# Designing a nanobody against Fonticula alba dynein light chain

The target is dynein light chain from Fonticula alba.

Target sequence: MSYTSQQPPTVHVKNADMSDEFRAAACEVAIEAITSFKLEREIAAHIKKTFDQRYGKTWHCIVGKSFGSYVSHDSRHFIFMQIDRQNILLFKSG

Starting nanobody: DVQLQASGGGSVQAGGSLRLSCVASQNLDRFLFMGWYRQVPGSQRERVALIIGDSATYAGSVEGRFTISRDNAKNSIYLQMNNLKPEDSAVYYCRAFRGKSYWGQGTQVTVSS

Folding the sequences together gives this model.
């Protein structure tokens, strides 16, 4: 993903079971990751590791332009969001 | 280069209100998100409010009492703080993010009982 000074990204939370604080943190960290890393696996790793460090294990993160998912997650620990054309799934399980 | 100028802090009694302002040197649409953070000496800076586009989120301790807003015409974001409590006393910093963080210089809020 490449950002220019003329077109800031859009953020859309598509589905969430998450506190407002976690939701704000997820959006903040995801935007920082997308602007810092090019590879989707690096973006996912940064988000997962940041959440593990801040909030305890174990978080999982998937980043991609198109994917299906079906996961079990801890209550109040799930967000699915889109930043421009990148979908980001972040949840805690296990 | 981006500069943020924070203002509006001061001393108030508990139950009072303050409105913080943060003026950016550039159009706000250039930023991916903006927010207000606060710091008490000896503690880490904590997120108080975050705005992404027109969506706002808040720390649980200020929910229902604080409101973040933006005015693109004035290149400004605001934090309206109502029903202030002594535990809200801190230096408040505005932040804007685009590839890196830009921070305001801070404005002191002091709430006395």
């Amino acid at each position: 993903m490449s950002y220019t000074s003329q077109q800031p990204p859009t953020v859309h939370v598509k589905n969430a079971d998450m506190s407002d604080e976690f939701r704000a943190a997820a959006c903040e960290v995801a935007i920082e990751a997308i602007t810092s890393f090019k590879l989707e696996r690096e973006i996912a790793a940064h988000i997962k590791k940041t959440f593990d460090q801040r909030y305890g294990k174990t978080w999982h993160c998937i980043v991609g332009k198109s994917f299906g998912s079906y996961v079990s997650h801890d209550s109040r620990h799930f967000i699915f969001m889109q930043i421009d054309r990148q979908n980001i799934l972040l949840f805690k399980s296990g | 280069d981006v500069q943020l100028q924070a203002s509006g802090g001061g001393s108030v009694q508990a139950g009072g209100s303050l409105r913080l302002s943060c003026v950016a040197s550039q159009n706000l649409d250039r930023f991916l998100f903006m927010g207000w953070y606060r710091q008490v000496p000896g503690s880490q800076r904590e997120r108080v409010a975050l705005i992404i586009g027109d969506s706002a989120t808040y720390a649980g301790s200020v929910e229902g009492r604080f409101t973040i807003s933006r005015d693109n015409a004035k290149n400004s974001i605001y934090l309206q703080m109502n029903n202030l409590k002594p535990e809200d006393s801190a230096v408040y910093y505005c932040r804007a993010f685009r590839g890196k963080s830009y921070w305001g210089q801070g404005t002191q809020v002091t709430v006395s009982s």

All structures and binding outcomes described here are computed predictions, not measurements.

## 1. L32G

The nanobody swap L32G, in CDR1, is predicted to diminish binding. Glycine removes a hydrophobic side chain and can loosen a loop, but neither this candidate nor the starting design docks convincingly, so contacts cannot explain the loss. The starting design remains the current lead.

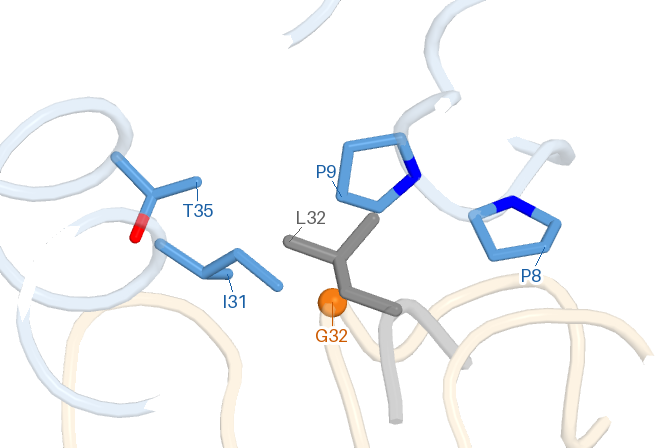
L32G near target P8, P9, I31 and T35, with the old side chain in gray, the new one in orange and target residues in blue. Only one of the repeated predictions is pictured each time, with dashes for its possible hydrogen bonds; the text counts only contacts that most of the models share.

## 2. F33W and I52T

With F33W and I52T, predicted binding is reduced. A CDR1 aromatic grows while a CDR2 hydrophobic residue becomes smaller and more polar. There is no reliable pose to show which matters, and both swaps are dropped.

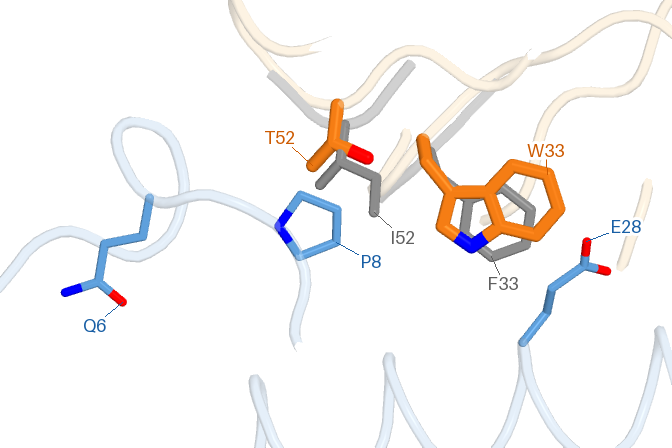
F33W and I52T with target Q6, P8 and E28, the old binder overlaid on the new pose.

## 3. F33W and L50I

Pairing F33W with L50I is predicted to be damaging, so the current lead stays. The CDR2 swap moves a side-chain branch closer to the backbone. Tryptophan is shared with the previous candidate, but it is never tested alone and the docking remains uncertain.

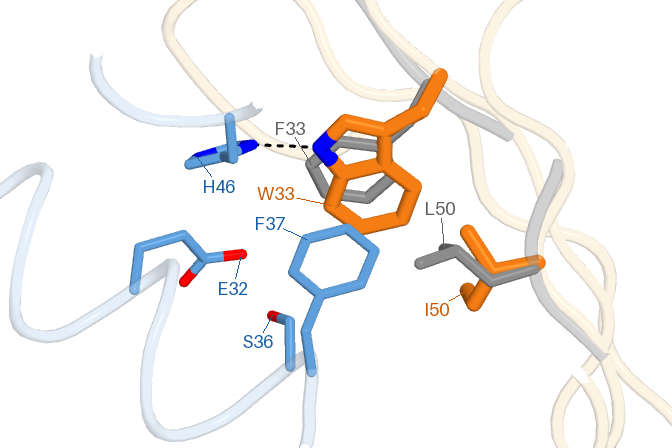
F33W and L50I with target E32, S36, F37 and H46, the old binder overlaid on the new pose.

## 4. L50K and F97L

L50K and F97L together are predicted to diminish binding and are not kept. They add a positive charge to CDR2 and take an aromatic ring out of CDR3, still without a dependable interface to interpret.

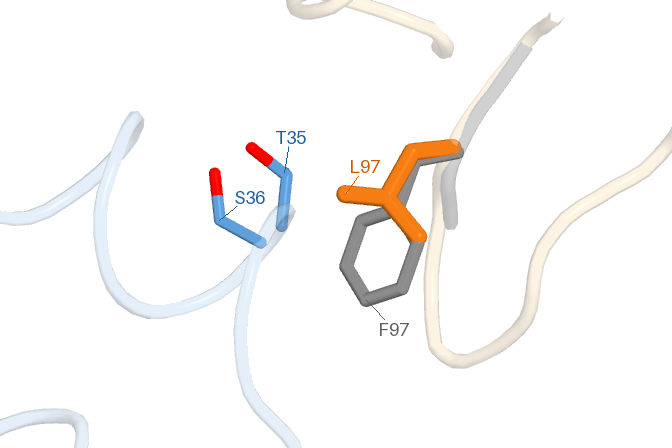
F97L with target T35 and S36, the old binder overlaid on the new pose.

## 5. L32E and R98L

Predicted binding is reduced by L32E with R98L. Adding an acid to CDR1 and removing a base from CDR3 makes the loops more negative, but the nanobody's placement stays unresolved. The starting design still leads.

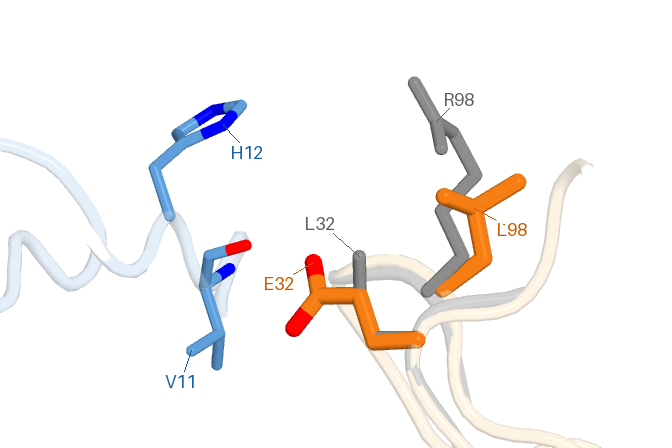
L32E and R98L with target V11 and H12, the old binder overlaid on the new pose.

## 6. Y58L and R98I

Y58L with R98I is predicted to be tolerated, with no clear gain. Neither new aliphatic side chain, in CDR2 or CDR3, touches the target consistently, and the current lead does not change.

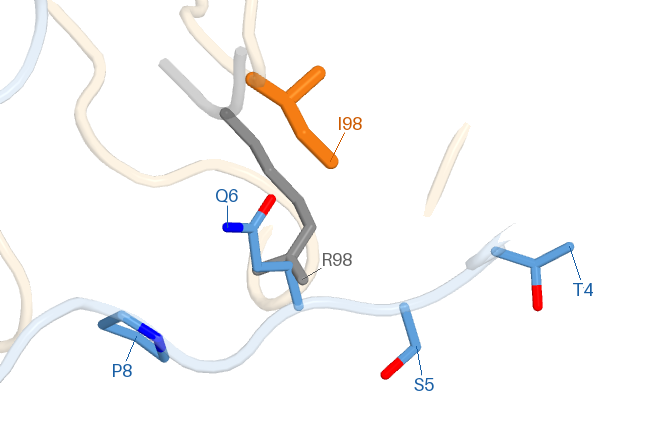
R98I with target T4, S5, Q6 and P8.

## 7. L32Y and F97H

L32Y with F97H is predicted to boost binding greatly. Where the starting design has no settled pose, this candidate has a defined interface. Nanobody Y32 in CDR1 lies against target P9, I31, T35, I83 and D84 and hydrogen bonds to D84. Nanobody H97 in CDR3 rests on target E32 and hydrogen bonds to T35, both on a helix.

Each new side chain combines a ring with a hydrogen-bonding group, which plausibly suits this partly hydrophobic, partly polar surface better than leucine or phenylalanine. The gain belongs to the pair, and both swaps enter the current lead.

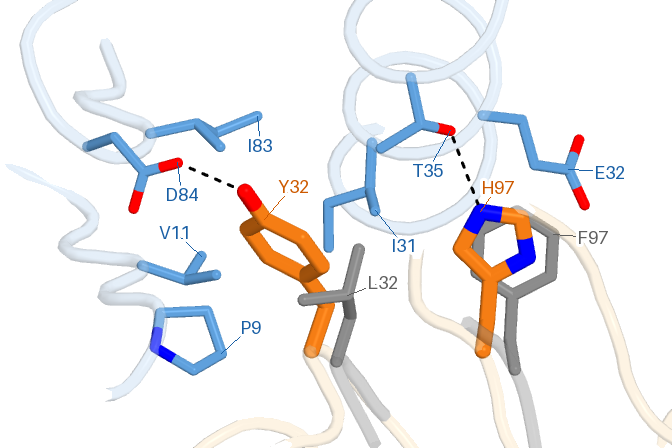
L32Y and F97H with target P9, V11, I31, E32, T35, I83 and D84.

## 8. H97K

H97K is predicted to be severely damaging. In place of histidine's hydrogen bond to target T35, lysine forms salt bridges with target E28 and E32, while coming close to the like charge of target R54.

The pose also shifts. Nanobody I52 gains contact with target C27, and nanobody D54 meets target T10 and forms a backbone hydrogen bond with P9. However, nanobody Y32 loses target I83 and D84, hydrogen bond included. The new contacts apparently cannot make up for these costs, and H97 is kept.

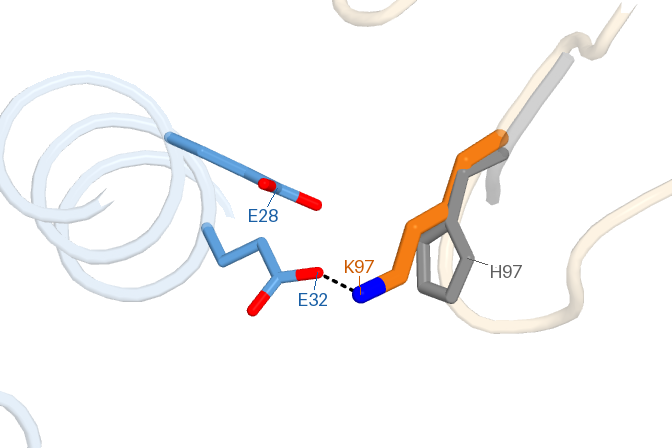
H97K with target E28 and E32, the old binder overlaid on the new pose.

## 9. R95T

With R95T, predicted binding is sharply reduced. Nanobody R95 in CDR3 forms salt bridges with target E28 and E32, one helical turn apart. Threonine is short and uncharged, and the candidate no longer docks reliably, suggesting that this charge pairing anchors the interface. The current lead retains R95.

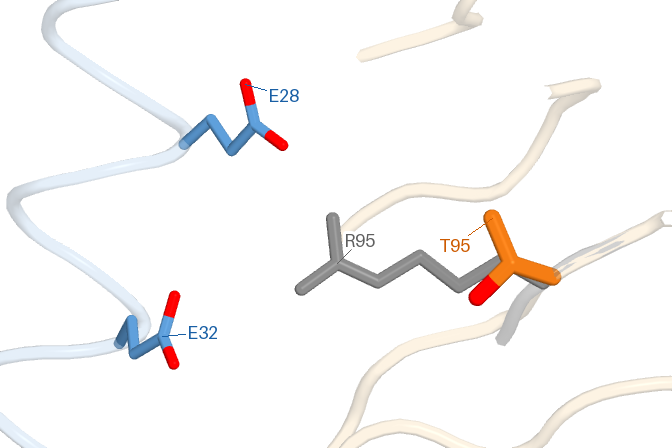
R95T with target E28 and E32.

## 10. A59N and R98Y

A59N and R98Y leave predicted binding essentially unchanged. Nanobody position 59 in CDR2 only grazes target E21 with either residue, and position 98 in CDR3 trades a faint contact with target Q7 for one with T35. Both seem peripheral, and neither swap is adopted.

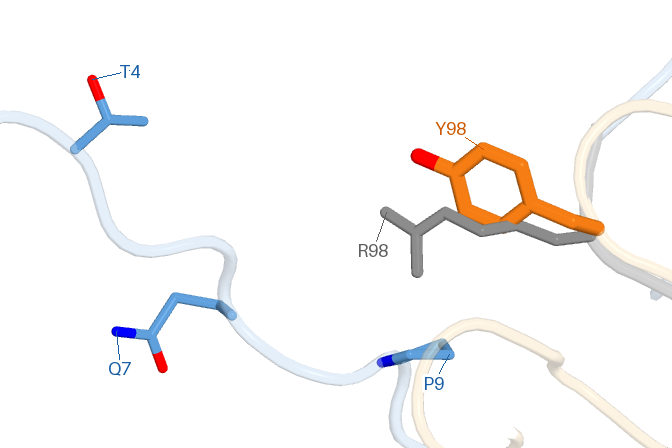
R98Y with target T4, Q7 and P9.

## 11. Y32Q

Y32Q is predicted to diminish binding greatly, and the defined pose is lost. Glutamine can form hydrogen bonds, but it lacks the broad ring that tyrosine sets against target P9, I31 and I83. Polarity alone appears insufficient here, so Y32 stays.

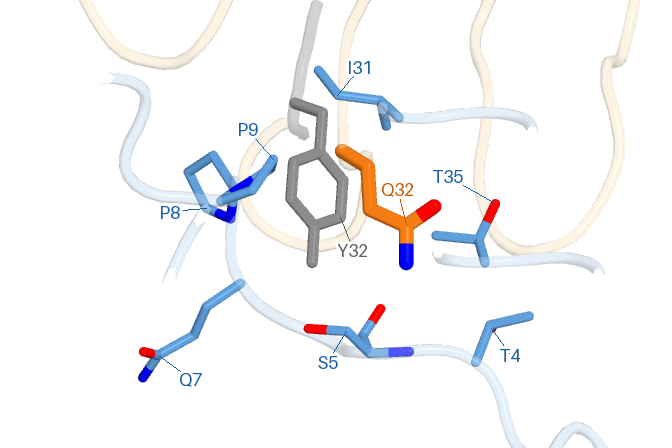
Y32Q with target residues including P8, P9, I31 and T35.

## 12. Y32F and T57D

The combination of Y32F and T57D is predicted to be damaging. The nanobody takes a different pose, with its F32 against target P8, P9, V11, C27 and I31, and no hydroxyl to offer target D84. In CDR2, threonine's packing against target D20 and A24 gives way to a salt bridge between the new aspartate and target R23.

Losing the tyrosine hydrogen bond may contribute, but either swap could drive the rearrangement. Both are discarded.

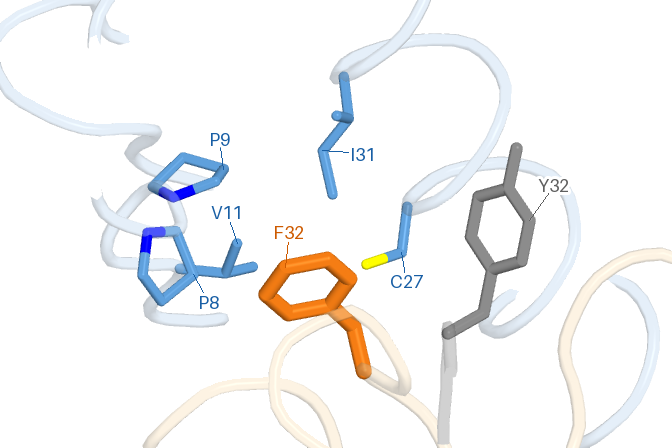
Y32F with target P8, P9, V11, C27 and I31, the old binder overlaid on the new pose.

## 13. S55W

S55W is predicted to be advantageous. Serine at this CDR2 position makes no lasting contact, whereas tryptophan lies against R23 and A24 on the target helix. Nanobody R47 also gains a salt bridge with target E21 and moves from target A25 to A24, while nanobody L50 gains contact with A24 and nanobody T57 loses it.

The benefit may come from the large ring covering more of the helix, from these neighboring adjustments, or both. W55 joins the current lead.

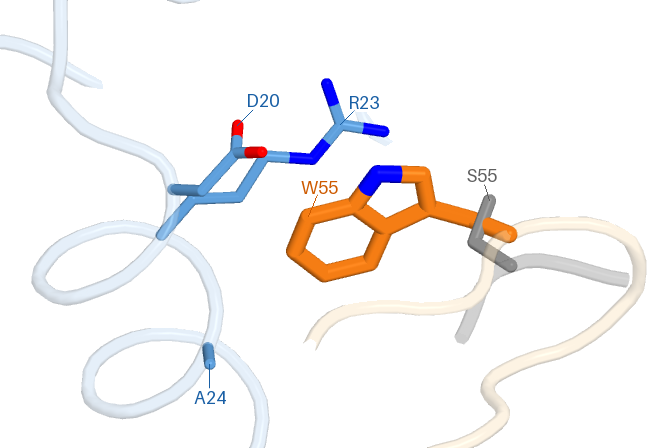
S55W with target D20, R23 and A24.

## 14. R95K

R95K is predicted to be tolerated. Lysine preserves both salt bridges to target E28 and E32, and nanobody F33 gains contact with E32. Set beside R95T, this suggests that the site needs a long, positively charged side chain rather than arginine specifically. With no clear gain, R95 stays.

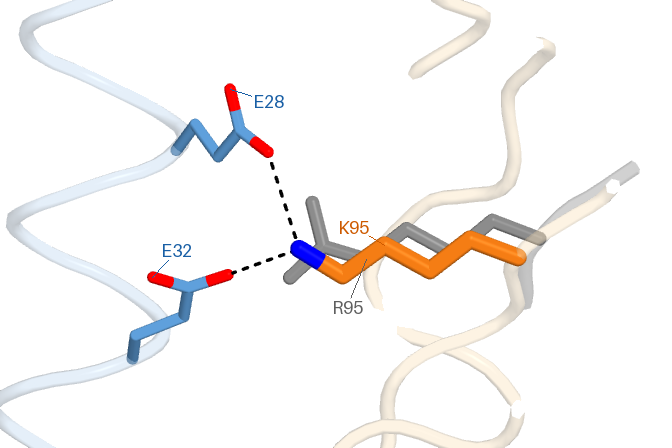
R95K with target E28 and E32.

## 15. I52L and H97K

Predicted binding is greatly reduced by I52L with H97K, and no trustworthy pose remains. In the current lead, nanobody I52 sits against the hydrophobic target residues V11 and C27, and nanobody H97 hydrogen bonds to target T35. H97K is already very damaging alone in candidate 8, so the effect of leucine is unclear. Neither swap is kept.

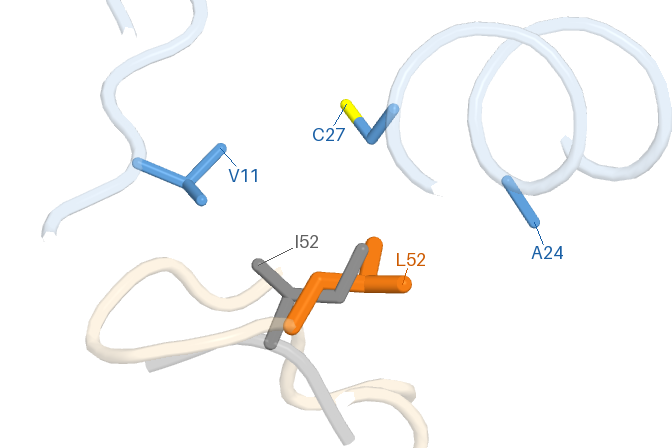
I52L with target V11, A24 and C27.

## 16. W55I and G99S

With W55I and G99S, predicted binding is about unchanged. Isoleucine gives up tryptophan's contacts with target R23 and A24, while CDR3 position 99 only brushes target T35 before and after. Nanobody T57 regains target A24, but nanobody R47 loses target E21 and A24, and nanobody I52 loses target C27.

The contacts do not explain why these losses cost so little, which cautions against treating the tryptophan packing as essential. The current lead stands.

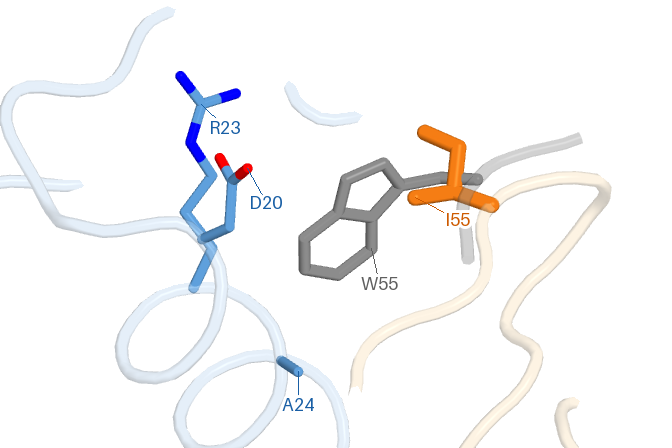
W55I with target D20, R23 and A24.

## 17. W55Y

W55Y is predicted to be strongly damaging. Tyrosine settles against target V11, V13 and C27 instead of R23 and A24, and the pose shifts. Nanobody F33 gains target E32 and nanobody R47 gains target A25 and E28, but nanobody Y32 loses target I31, I83 and its hydrogen bond to D84.

As in candidate 8, dislodging Y32 probably outweighs the contacts gained. W55 is retained.

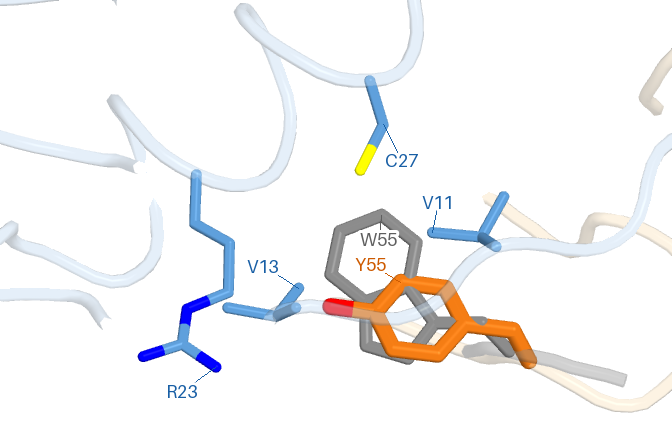
W55Y with target V11, V13, R23 and C27, the old binder overlaid on the new pose.

## 18. R30T and G99D

Predicted binding is improved by R30T with G99D, and both pass into the current lead. Before and after, CDR1 position 30 only skims target P9 and CDR3 position 99 only skims target T35, so direct contacts do not account for the gain. Altered loop shape or charge is a possible cause, and neither swap can be credited alone.

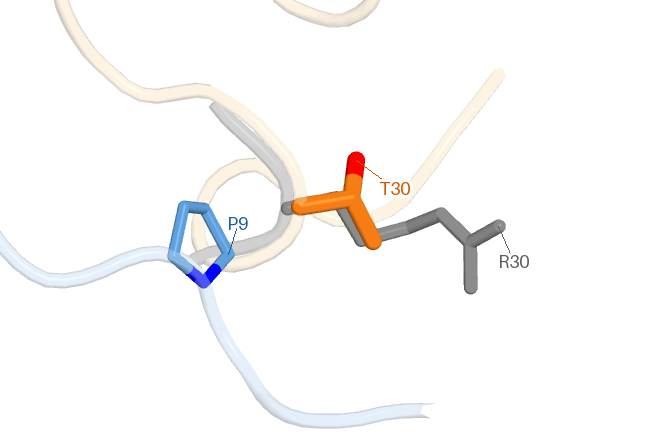
R30T with target P9.

## 19. F31Y and T57D

F31Y with T57D is predicted to diminish binding. CDR1 position 31 has only marginal contact with target P9 either way. Nanobody T57 lightly touches target D20 and A24, whereas aspartate presses against A24 and brings a negative charge close to D20. That repulsion may outweigh a new contact between nanobody W55 and target C27.

Both candidates containing T57D fare worse, although their contacts differ and each includes another swap. The current lead is unchanged.

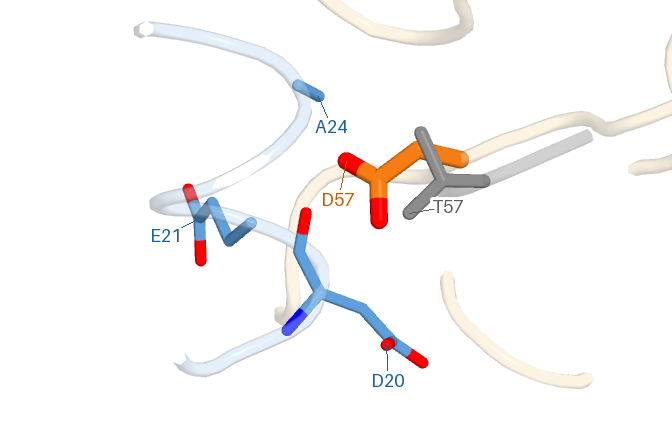
T57D with target D20, E21 and A24.

## The final design and what the target wants

The best design is candidate 18, carrying R30T, L32Y, S55W, F97H and G99D. Its predicted binding is far better than that of the starting nanobody, and its interface is modelled with confidence.

Final nanobody: DVQLQASGGGSVQAGGSLRLSCVASQNLDTFYFMGWYRQVPGSQRERVALIIGDWATYAGSVEGRFTISRDNAKNSIYLQMNNLKPEDSAVYYCRAHRDKSYWGQGTQVTVSS

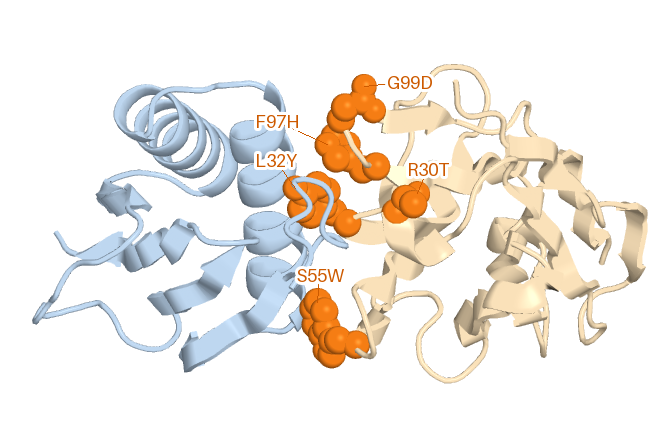
The whole final complex, with the target in pale blue, the binder in pale orange and side chains that differ from the start as orange spheres.

The predictions favor a binder that covers the target's helical surface from D20 to T35 and the adjoining patch around P9, V11, I83 and D84. Three nanobody positions stand out. Position 32 favors tyrosine, with its ring on the hydrophobic patch and a hydrogen bond to target D84. Position 95 favors arginine or lysine, to pair with target E28 and E32. Position 97 favors histidine, which hydrogen bonds to target T35.

Around them, nanobody F33 lies against target E28 and I31, and framework residues Y37 and R47 engage target E28 through a hydrogen bond and a salt bridge, respectively. The nanobody's aliphatic L50 covers target A24 and E28, and its I52 covers target V11 and C27. None of these is varied alone, so their preferences are less certain. At nanobody position 55, tryptophan lies on target D20, R23 and A24 and is favored over serine, though isoleucine is tolerated alongside G99S. Nanobody T30 and D99 are favored as a pair.

The predictions argue against glutamine at nanobody position 32, threonine at 95, lysine at 97, tyrosine at 55 and, more tentatively, aspartate at 57. Extra contacts elsewhere are not predicted to help when they come with a pose that pulls nanobody Y32 out of its site.